# Substitutions in a minibinder against a Paracoccaceae acyl-CoA thioesterase

The target is an acyl-CoA thioesterase from Paracoccaceae.

Target sequence: MNDANWPGPDSRPAILTVARPAEAGRGNTVFGGWIMAQFDHAAGRAGRGIAGQCVIRAVQEMQFHAALPVGSDFAVHAREISRGRTSFTLELVGLANPDHAPVLIATARFIMVAIDEQGGPRALVA

Starting binder: SEIEEEVEKFEREMRKLMEKYPDGDRSFSLSFDPETGSLSFRYSAKNSSSDFEREFARIYRRFARRIEERRR

In silico complex, binder last:
């Protein structure tokens, strides 16, 4: 299930930050590992808003589409696209410069599981 | 470098995972350009076992955390 208009100009990202020079490798391009870390943080932030305490249980897909230049604004959007009893699937999209001709940097699909304080699966609220 | 070492660890863990679960219609490609610092990454776990997907998530989370730690 896809909405071709998401993320749109009214979508609020889970992460909005600036790719600082310290995030670069040897060139003017942000290290991809930093992008992966932002996706991890975005999943946690979005997941907490959806289901409270949760963790990434599985990764179904992830792809880098373009290099992220140092100095770019970087936004990671996340939305729930399906759910089961204790798990839900997030679609994630990373965009450079979301307010000024945004560029698609990376996409992912994570399976999240809601957890209790012991780290065990917890049923989602319908 | 420290980042290159973490990328090499990630790649080794992924190769071991792929060998442990030889069945499934899945893809994984990783290439790191040390000149620019670019990491190209594509992963799909279509028709893979849930154990494969869980082990990959653990590898992913470990890599992400270690990259964050090196940033300080």
């Amino acid at each position: 299930m896809n909405d071709a208009n998401w993320p749109g100009p009214d979508s609020r990202p889970a992460i909005l930050t600036v790719a600082r020079p310290a995030e670069a490798g040897r060139g003017n391009t942000v290290f991809g590992g930093w992008i992966m870390a932002q996706f991890d943080h975005a999943a946690g932030r979005a997941g907490r808003g959806i289901a409270g305490q949760c963790v990434i249980r599985a990764v179904q897909e992830m792809q880098f589409h373009a290099a992220l230049p140092v100095g770019s604004d970087f936004a990671v959007h996340a939305r729930e696209i399906s759910r089961g009893r204790t798990s839900f699937t997030l679609e994630l999209v990373g965009l450079a410069n979301p307010d000024h001709a945004p560029v698609l940097i990376a996409t992912a699909r994570f399976i999240m599981v809601a957890i209790d304080e012991q780290g065990g699966p917890r049923a989602l609220v319908a | 470098s420290e980042i290159e070492e973490e990328v090499e660890k990630f790649e080794r863990e992924m190769r071991k995972l792929m060998e442990k679960y030889p069945d499934g219609d899945r893809s994984f490609s990783l290439s790191f350009d040390p000149e620019t610092g670019s990491l190209s990454f594509r992963y799909s776990a279509k028709n893979s076992s849930s154990d494969f997907e869980r082990e990959f998530a653990r590898i992913y989370r470990r890599f992400a955390r270690r990259i964050e730690e090196r940033r300080r």

All structures and binding changes here are computed predictions, not experimental observations.

## 1. L39M

Once L39M is in the sequence, predicted affinity is much higher than for the starting binder. L39, on the binder's second strand, rests against target G32 and F64. Methionine keeps both and also reaches target F31, probably because its longer, flexible chain follows this nonpolar surface more closely. This mutant becomes the reference, the design that subsequent mutants are built on and compared with.

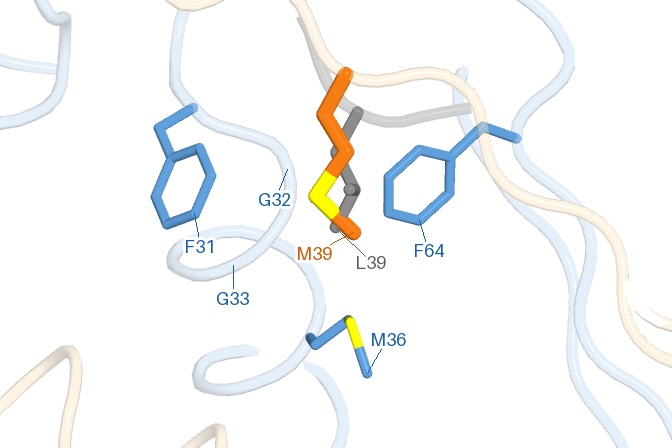
L39M beside target F31, G32, G33, M36 and F64, with the old side chain in gray, the new one in orange and target residues in blue. Only one of the repeated predictions is pictured each time, with dashes for its possible hydrogen bonds; some don't hold up in repeat predictions, and the text doesn't count them.

## 2. F32N

Introduced into the reference, F32N produces a large loss in predicted binding. F32, on the first strand, lies against target F31, whereas asparagine finds no lasting partner. Binder F63 also loses touch with F31, and binder E68 loses its hydrogen bond to target H41. A small polar amide seems a poor replacement for ring-on-ring packing, and F32 stays.

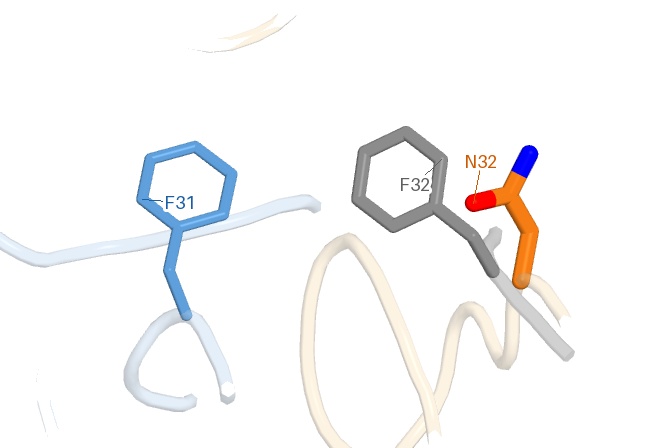
Binder substitution F32N next to target F31.

## 3. R61Y

Carrying R61Y, the modelled complex appears far less stable than the reference. R61, on the second helix, forms a salt bridge with target D40 and leans on target I56. The mutant cannot be placed reliably on the target, so its contacts are unknown. Losing the positive charge opposite D40 is a plausible cause.

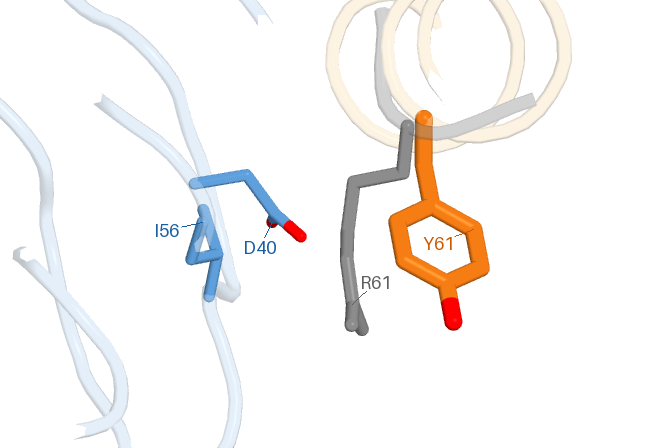
R61Y overlaid on the reference pose, with target D40 and I56.

## 4. E53M

Introduce E53M and what you get is a steep decline in predicted binding. E53, also on the second helix, sits against target A58. Methionine might seem a natural partner for alanine, but no dependable binding arrangement emerges, and that original contact alone does not explain the drop. The reference keeps E53.

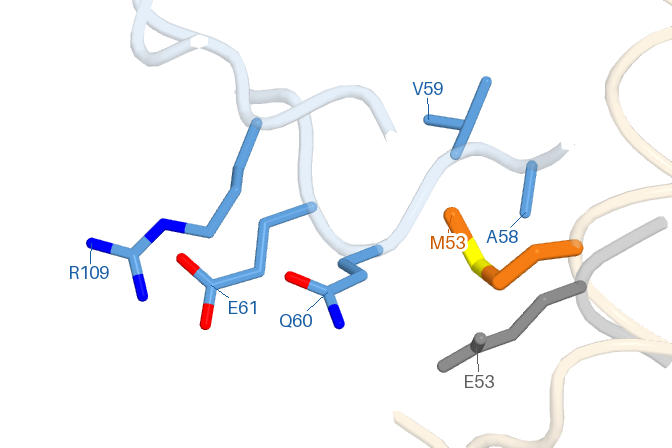
E53M superimposed on the reference pose, near target A58, V59, Q60, E61 and R109.

## 5. F56N

With F56N in place, affinity is predicted to be higher. The ring of F56, on the second helix, packs against target V59, while asparagine hydrogen-bonds to that residue's backbone. Meanwhile, binder Y43 gives up its own bond to the V59 backbone, and binder A57 leaves target A58.

The gain could come from the new bond or from removing a bulky ring, and this mutant cannot separate the two. The reference is now L39M/F56N.

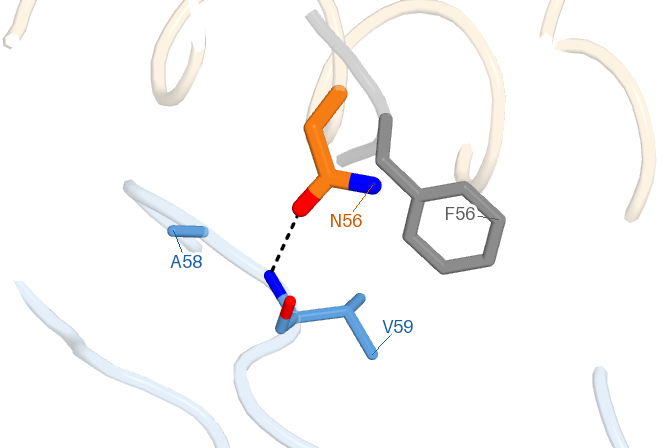
Binder substitution F56N alongside target A58 and V59.

## 6. E53M with N56 present

Introduced into the updated reference, E53M produces a loss in computed binding. Here binder E53 forms a salt bridge with target R57 as well as touching target A58. Methionine contacts both but cannot pair with the charge, and the return of binder Y43's bond to the target V59 backbone does not compensate. Glutamate outperforms methionine in both backgrounds, perhaps because an acid suits the surroundings of R57, although the salt bridge is not a constant feature.

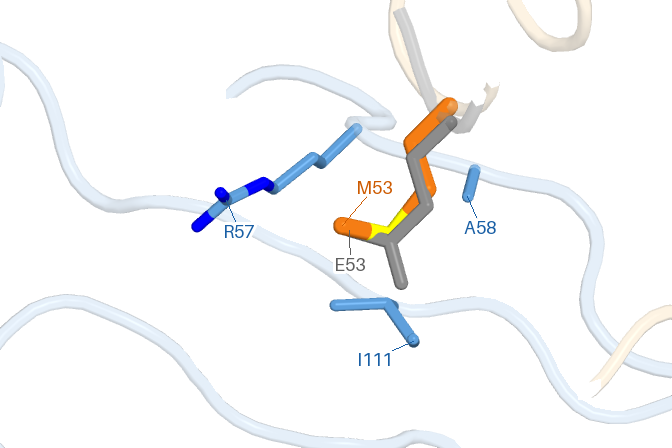
Binder substitution E53M with target R57, A58 and I111.

## 7. A45S

Carrying A45S, the complex appears less stable than the reference in the prediction. A45, on the second strand, makes a main-chain hydrogen bond with the backbone of target Q60, and serine preserves it. The contacts therefore leave the loss unexplained, though there may be little room for anything beyond a methyl group.

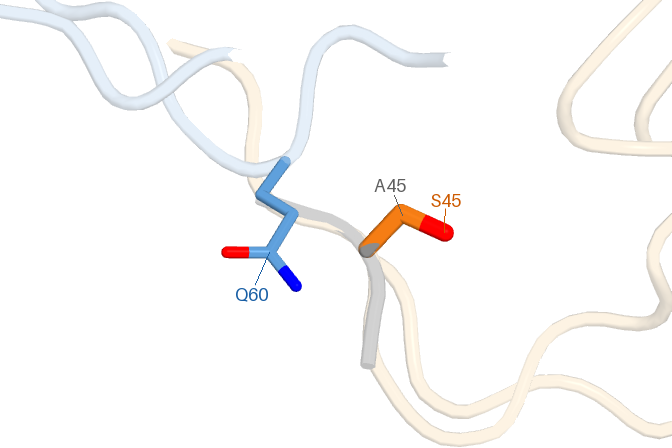
Binder substitution A45S opposite target Q60.

## 8. R72E

Introduce R72E and you get essentially no shift in predicted binding. R72, the binder's last residue, only grazes target A22, and glutamate makes no persistent contact. Even a charge reversal seems to matter little this far out on the rim. The reference retains R72.

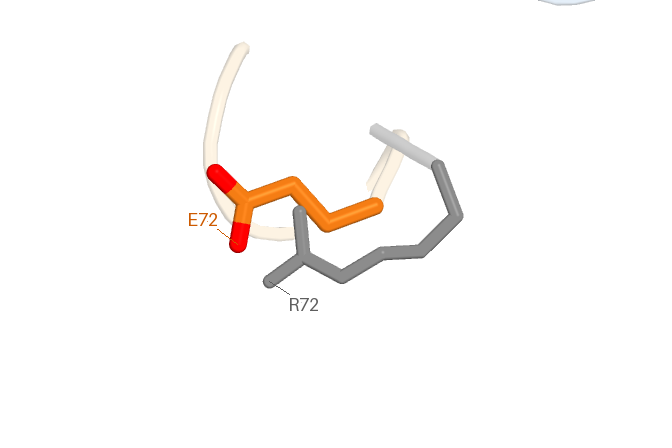
R72E on the binder, with no target residue close enough to draw.

## 9. A45L

Once A45L is in the sequence, expected affinity is much lower. Leucine keeps the backbone bond to target Q60, but farther along the strand, binder F41 loses its backbone bond to target F64. The bulkier side chain may disturb how the binder and target strands line up, which would fit the milder penalty for serine.

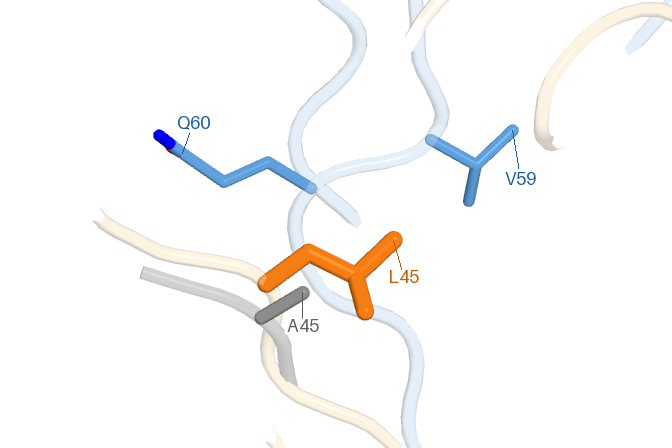
Binder substitution A45L near target V59 and Q60.

## 10. R61Q

In the reference, R61Q produces a large loss in modelled binding. Glutamine still touches target I56 and still engages target D40, but through a neutral hydrogen bond instead of a salt bridge. Together with R61Y, this suggests that D40 needs a positively charged partner, and that hydrogen bonding alone is insufficient.

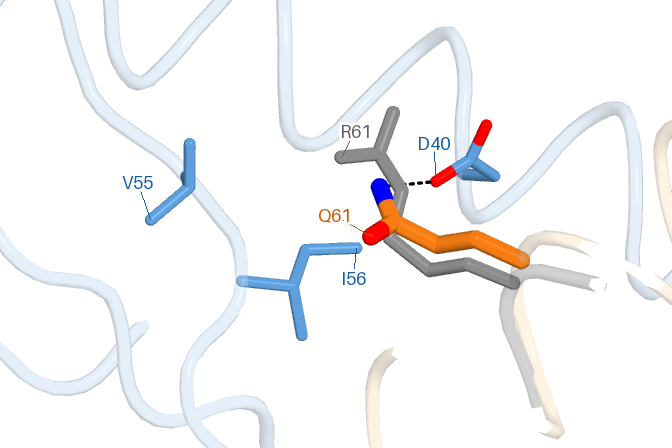
Binder substitution R61Q with target D40, V55 and I56.

## 11. F41N

Carrying F41N, the predicted complex appears far less stable than the reference. Binder F41 pairs its backbone with target F64 while its ring nestles against target M36, M62 and F64. No trustworthy placement is found for the mutant. Asparagine could in principle make the same backbone bond, so the likelier problem is the loss of a large hydrophobic anchor.

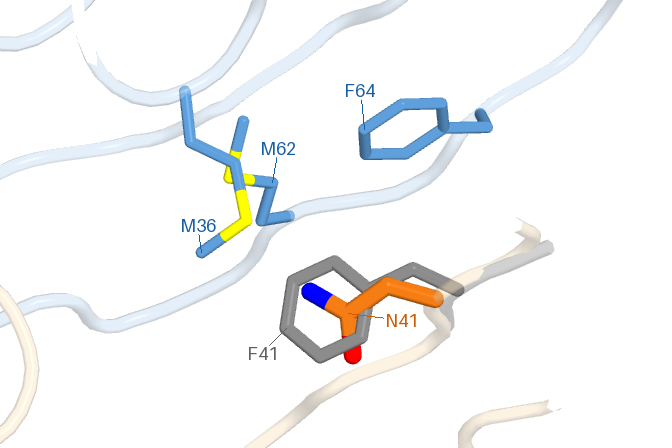
Binder substitution F41N among target M36, M62 and F64.

## 12. N56G

Introduce N56G and predicted binding stays about where it is. Glycine loses the hydrogen bond to the target V59 backbone and makes no regular contact in its place, and binder A57 loses contact with target R57.

This helps interpret mutant 5. If glycine does about as well as asparagine, the earlier gain probably owes more to removing phenylalanine than to adding a hydrogen bond. N56 remains in the reference.

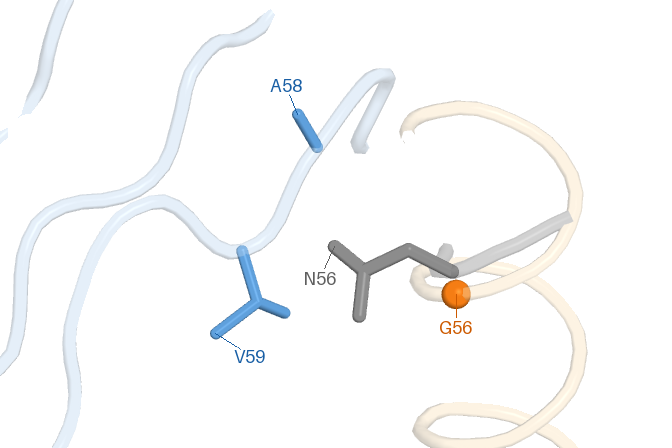
Binder substitution N56G beside target A58 and V59.

## 13. F10S

With F10S in the sequence, affinity is predicted to be much lower. F10, on the first helix, touches target M36, and the serine mutant has no well-defined position on the target. Serine is too small and polar to replace that packing. The ring may also support the binder's own core, though the interface contacts cannot show this.

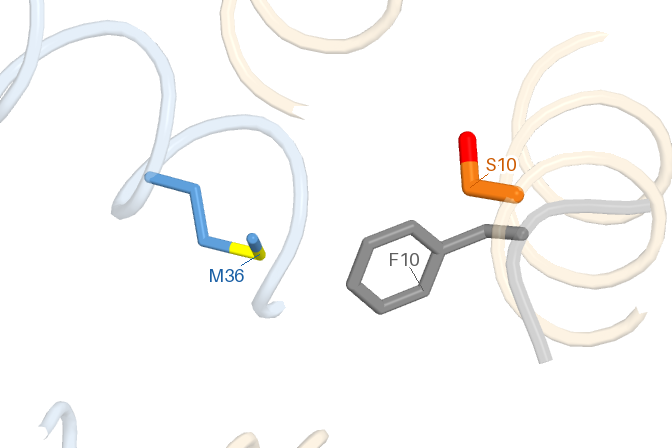
Binder substitution F10S near target M36.

## 14. E53F

Introduced into the reference, E53F produces a sharp fall in predicted binding. It removes the glutamate that pairs with target R57 and touches target A58, and the resulting complex is too uncertain to read contacts from. As with methionine, a hydrophobic replacement seems ill suited to this site, and the rigid ring may add crowding.

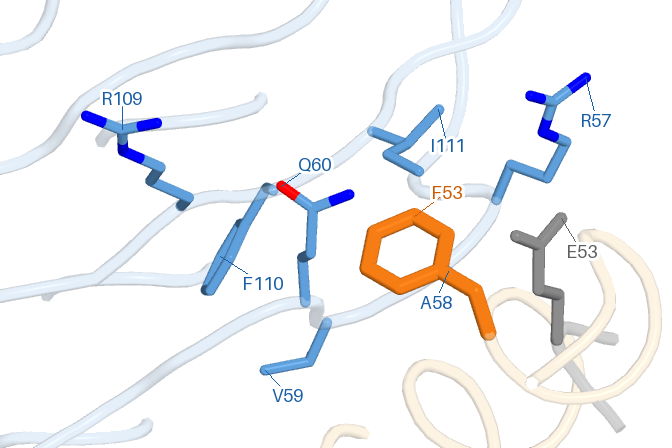
E53F overlaid on the reference pose, with target R57, A58, V59, Q60, R109, F110 and I111.

## 15. V7F

Carrying V7F, the computed complex appears much less stable than the reference. Both valine and phenylalanine at this first-helix position contact target F31, and in the mutant binder A64 also reaches target D40. These contacts do not account for the loss. One possibility is that the ring overfills the space around F31, which binder I3, F32 and M39 also share.

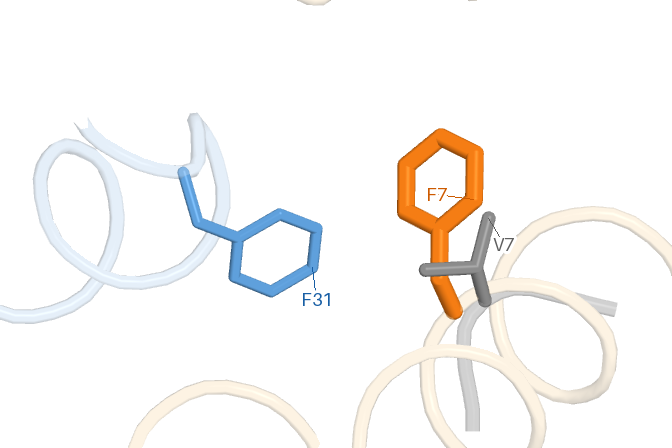
Binder substitution V7F next to target F31.

## 16. A45P

Introduce A45P and the result is a large decline in predicted binding. Alanine's backbone bond to target Q60 cannot be checked in the mutant, whose placement is unreliable. Proline lacks an amide hydrogen and restricts the backbone, so it probably disrupts strand pairing. Alanine outperforms serine, leucine and proline here.

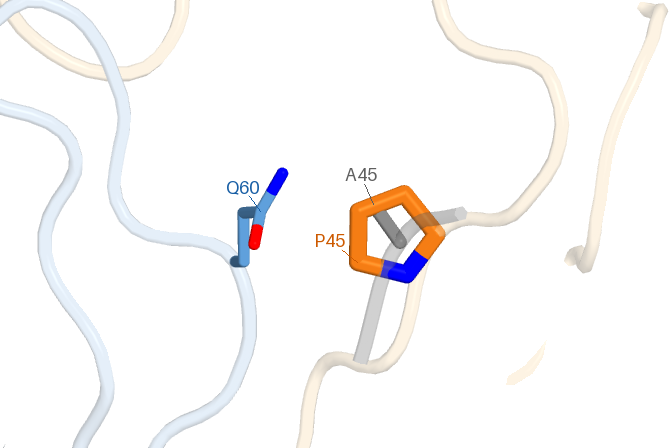
Binder substitution A45P opposite target Q60.

## 17. F63Q

Once F63Q is in the sequence, modelled affinity is much lower. Binder F63, on the second helix, covers target G33 and M36, while glutamine keeps only M36. The binder shifts on the target, and its E68 loses contact with target A37. Glycine leaves room for a flat ring to lie close to the target helix, a fit that a flexible polar chain probably cannot reproduce.

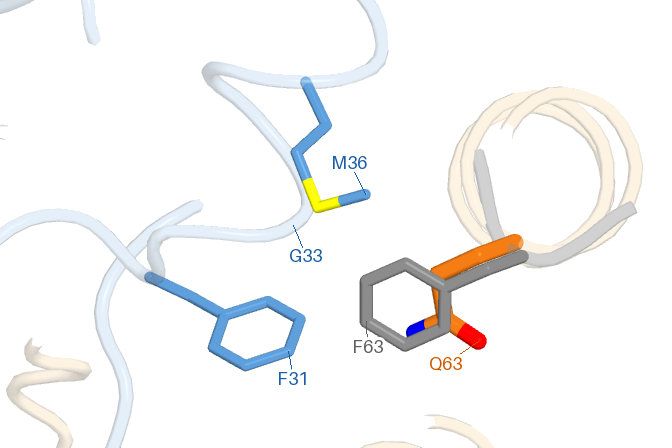
Binder substitution F63Q with target F31, G33 and M36.

## 18. A64V

Added to the reference, A64V produces a gain in predicted binding. Binder A64, on the second helix, touches only target A37. Valine extends that contact to target M36 and D40, although binder I67 loses contact with target G33. The extra methyl groups appear to fill spare room between the helices. The reference becomes L39M/F56N/A64V.

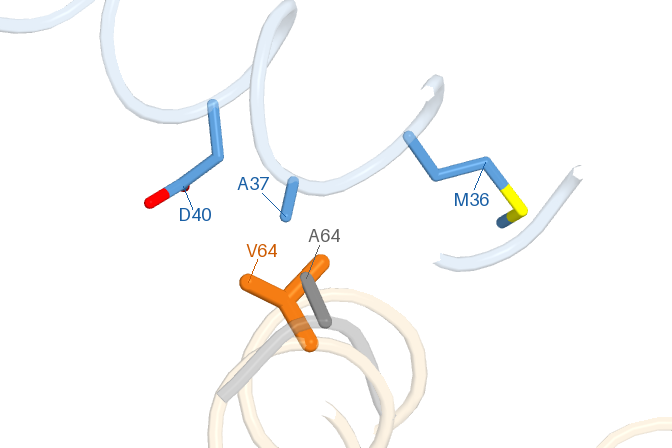
Binder substitution A64V against target M36, A37 and D40.

## 19. M39L

Carrying the reversion M39L, the complex is predicted to be less stable than the reference. Leucine now touches target F31, G32 and F64 just as methionine does, while binder E35 loses its salt bridge with target R26. Simply reaching F31 therefore cannot be the whole explanation for mutant 1. Methionine's advantage in both backgrounds more likely lies in how its unbranched chain fits, and M39 stays.

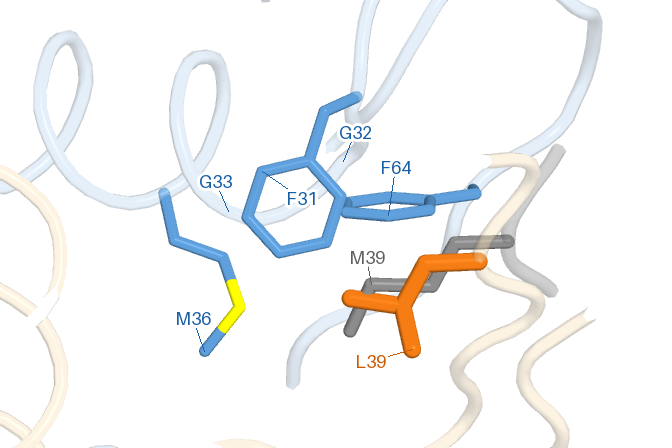
Binder substitution M39L beside target F31, G32, G33, M36 and F64.

## What the predictions favor against this target

The best design overall is L39M/F56N/A64V. It has a confidently modelled interface and is predicted to bind far better than the starting binder.

Final sequence: SEIEEEVEKFEREMRKLMEKYPDGDRSFSLSFDPETGSMSFRYSAKNSSSDFERENARIYRRFVRRIEERRR

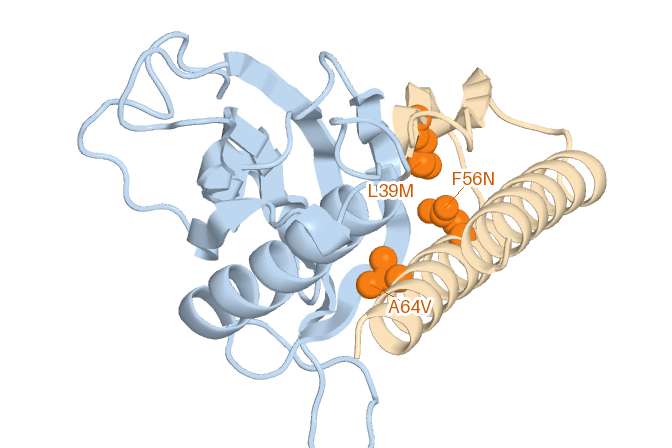
The whole final complex, with the target in pale blue, the binder in pale orange and side chains that differ from the start as orange spheres.

The predictions favor well-fitted hydrophobic cover over target F31, G32, G33, M36, M62 and F64. On the binder, that means keeping phenylalanine at 10, 32, 41 and 63, with methionine at 39 and compact valines at 7 and 64. Avoid polar replacements for those rings, and avoid enlarging V7 to phenylalanine.

They also favor strand pairing, with binder F41, Y43 and A45 bonded to the backbones of target F64, M62 and Q60, respectively. Keep alanine at 45, and avoid bulk or proline especially. Nearby, binder position 56 does better with a small residue than with phenylalanine, and seems not to need a hydrogen bond.

Among the binder's charges, the predictions favor R61 opposite target D40 and E53 near target R57, where every neutral replacement tried fares worse. The terminal position 72 tolerates either charge. Binder Y60, E68 and R71 also contact the target in the final model, but no mutant tests how much they contribute.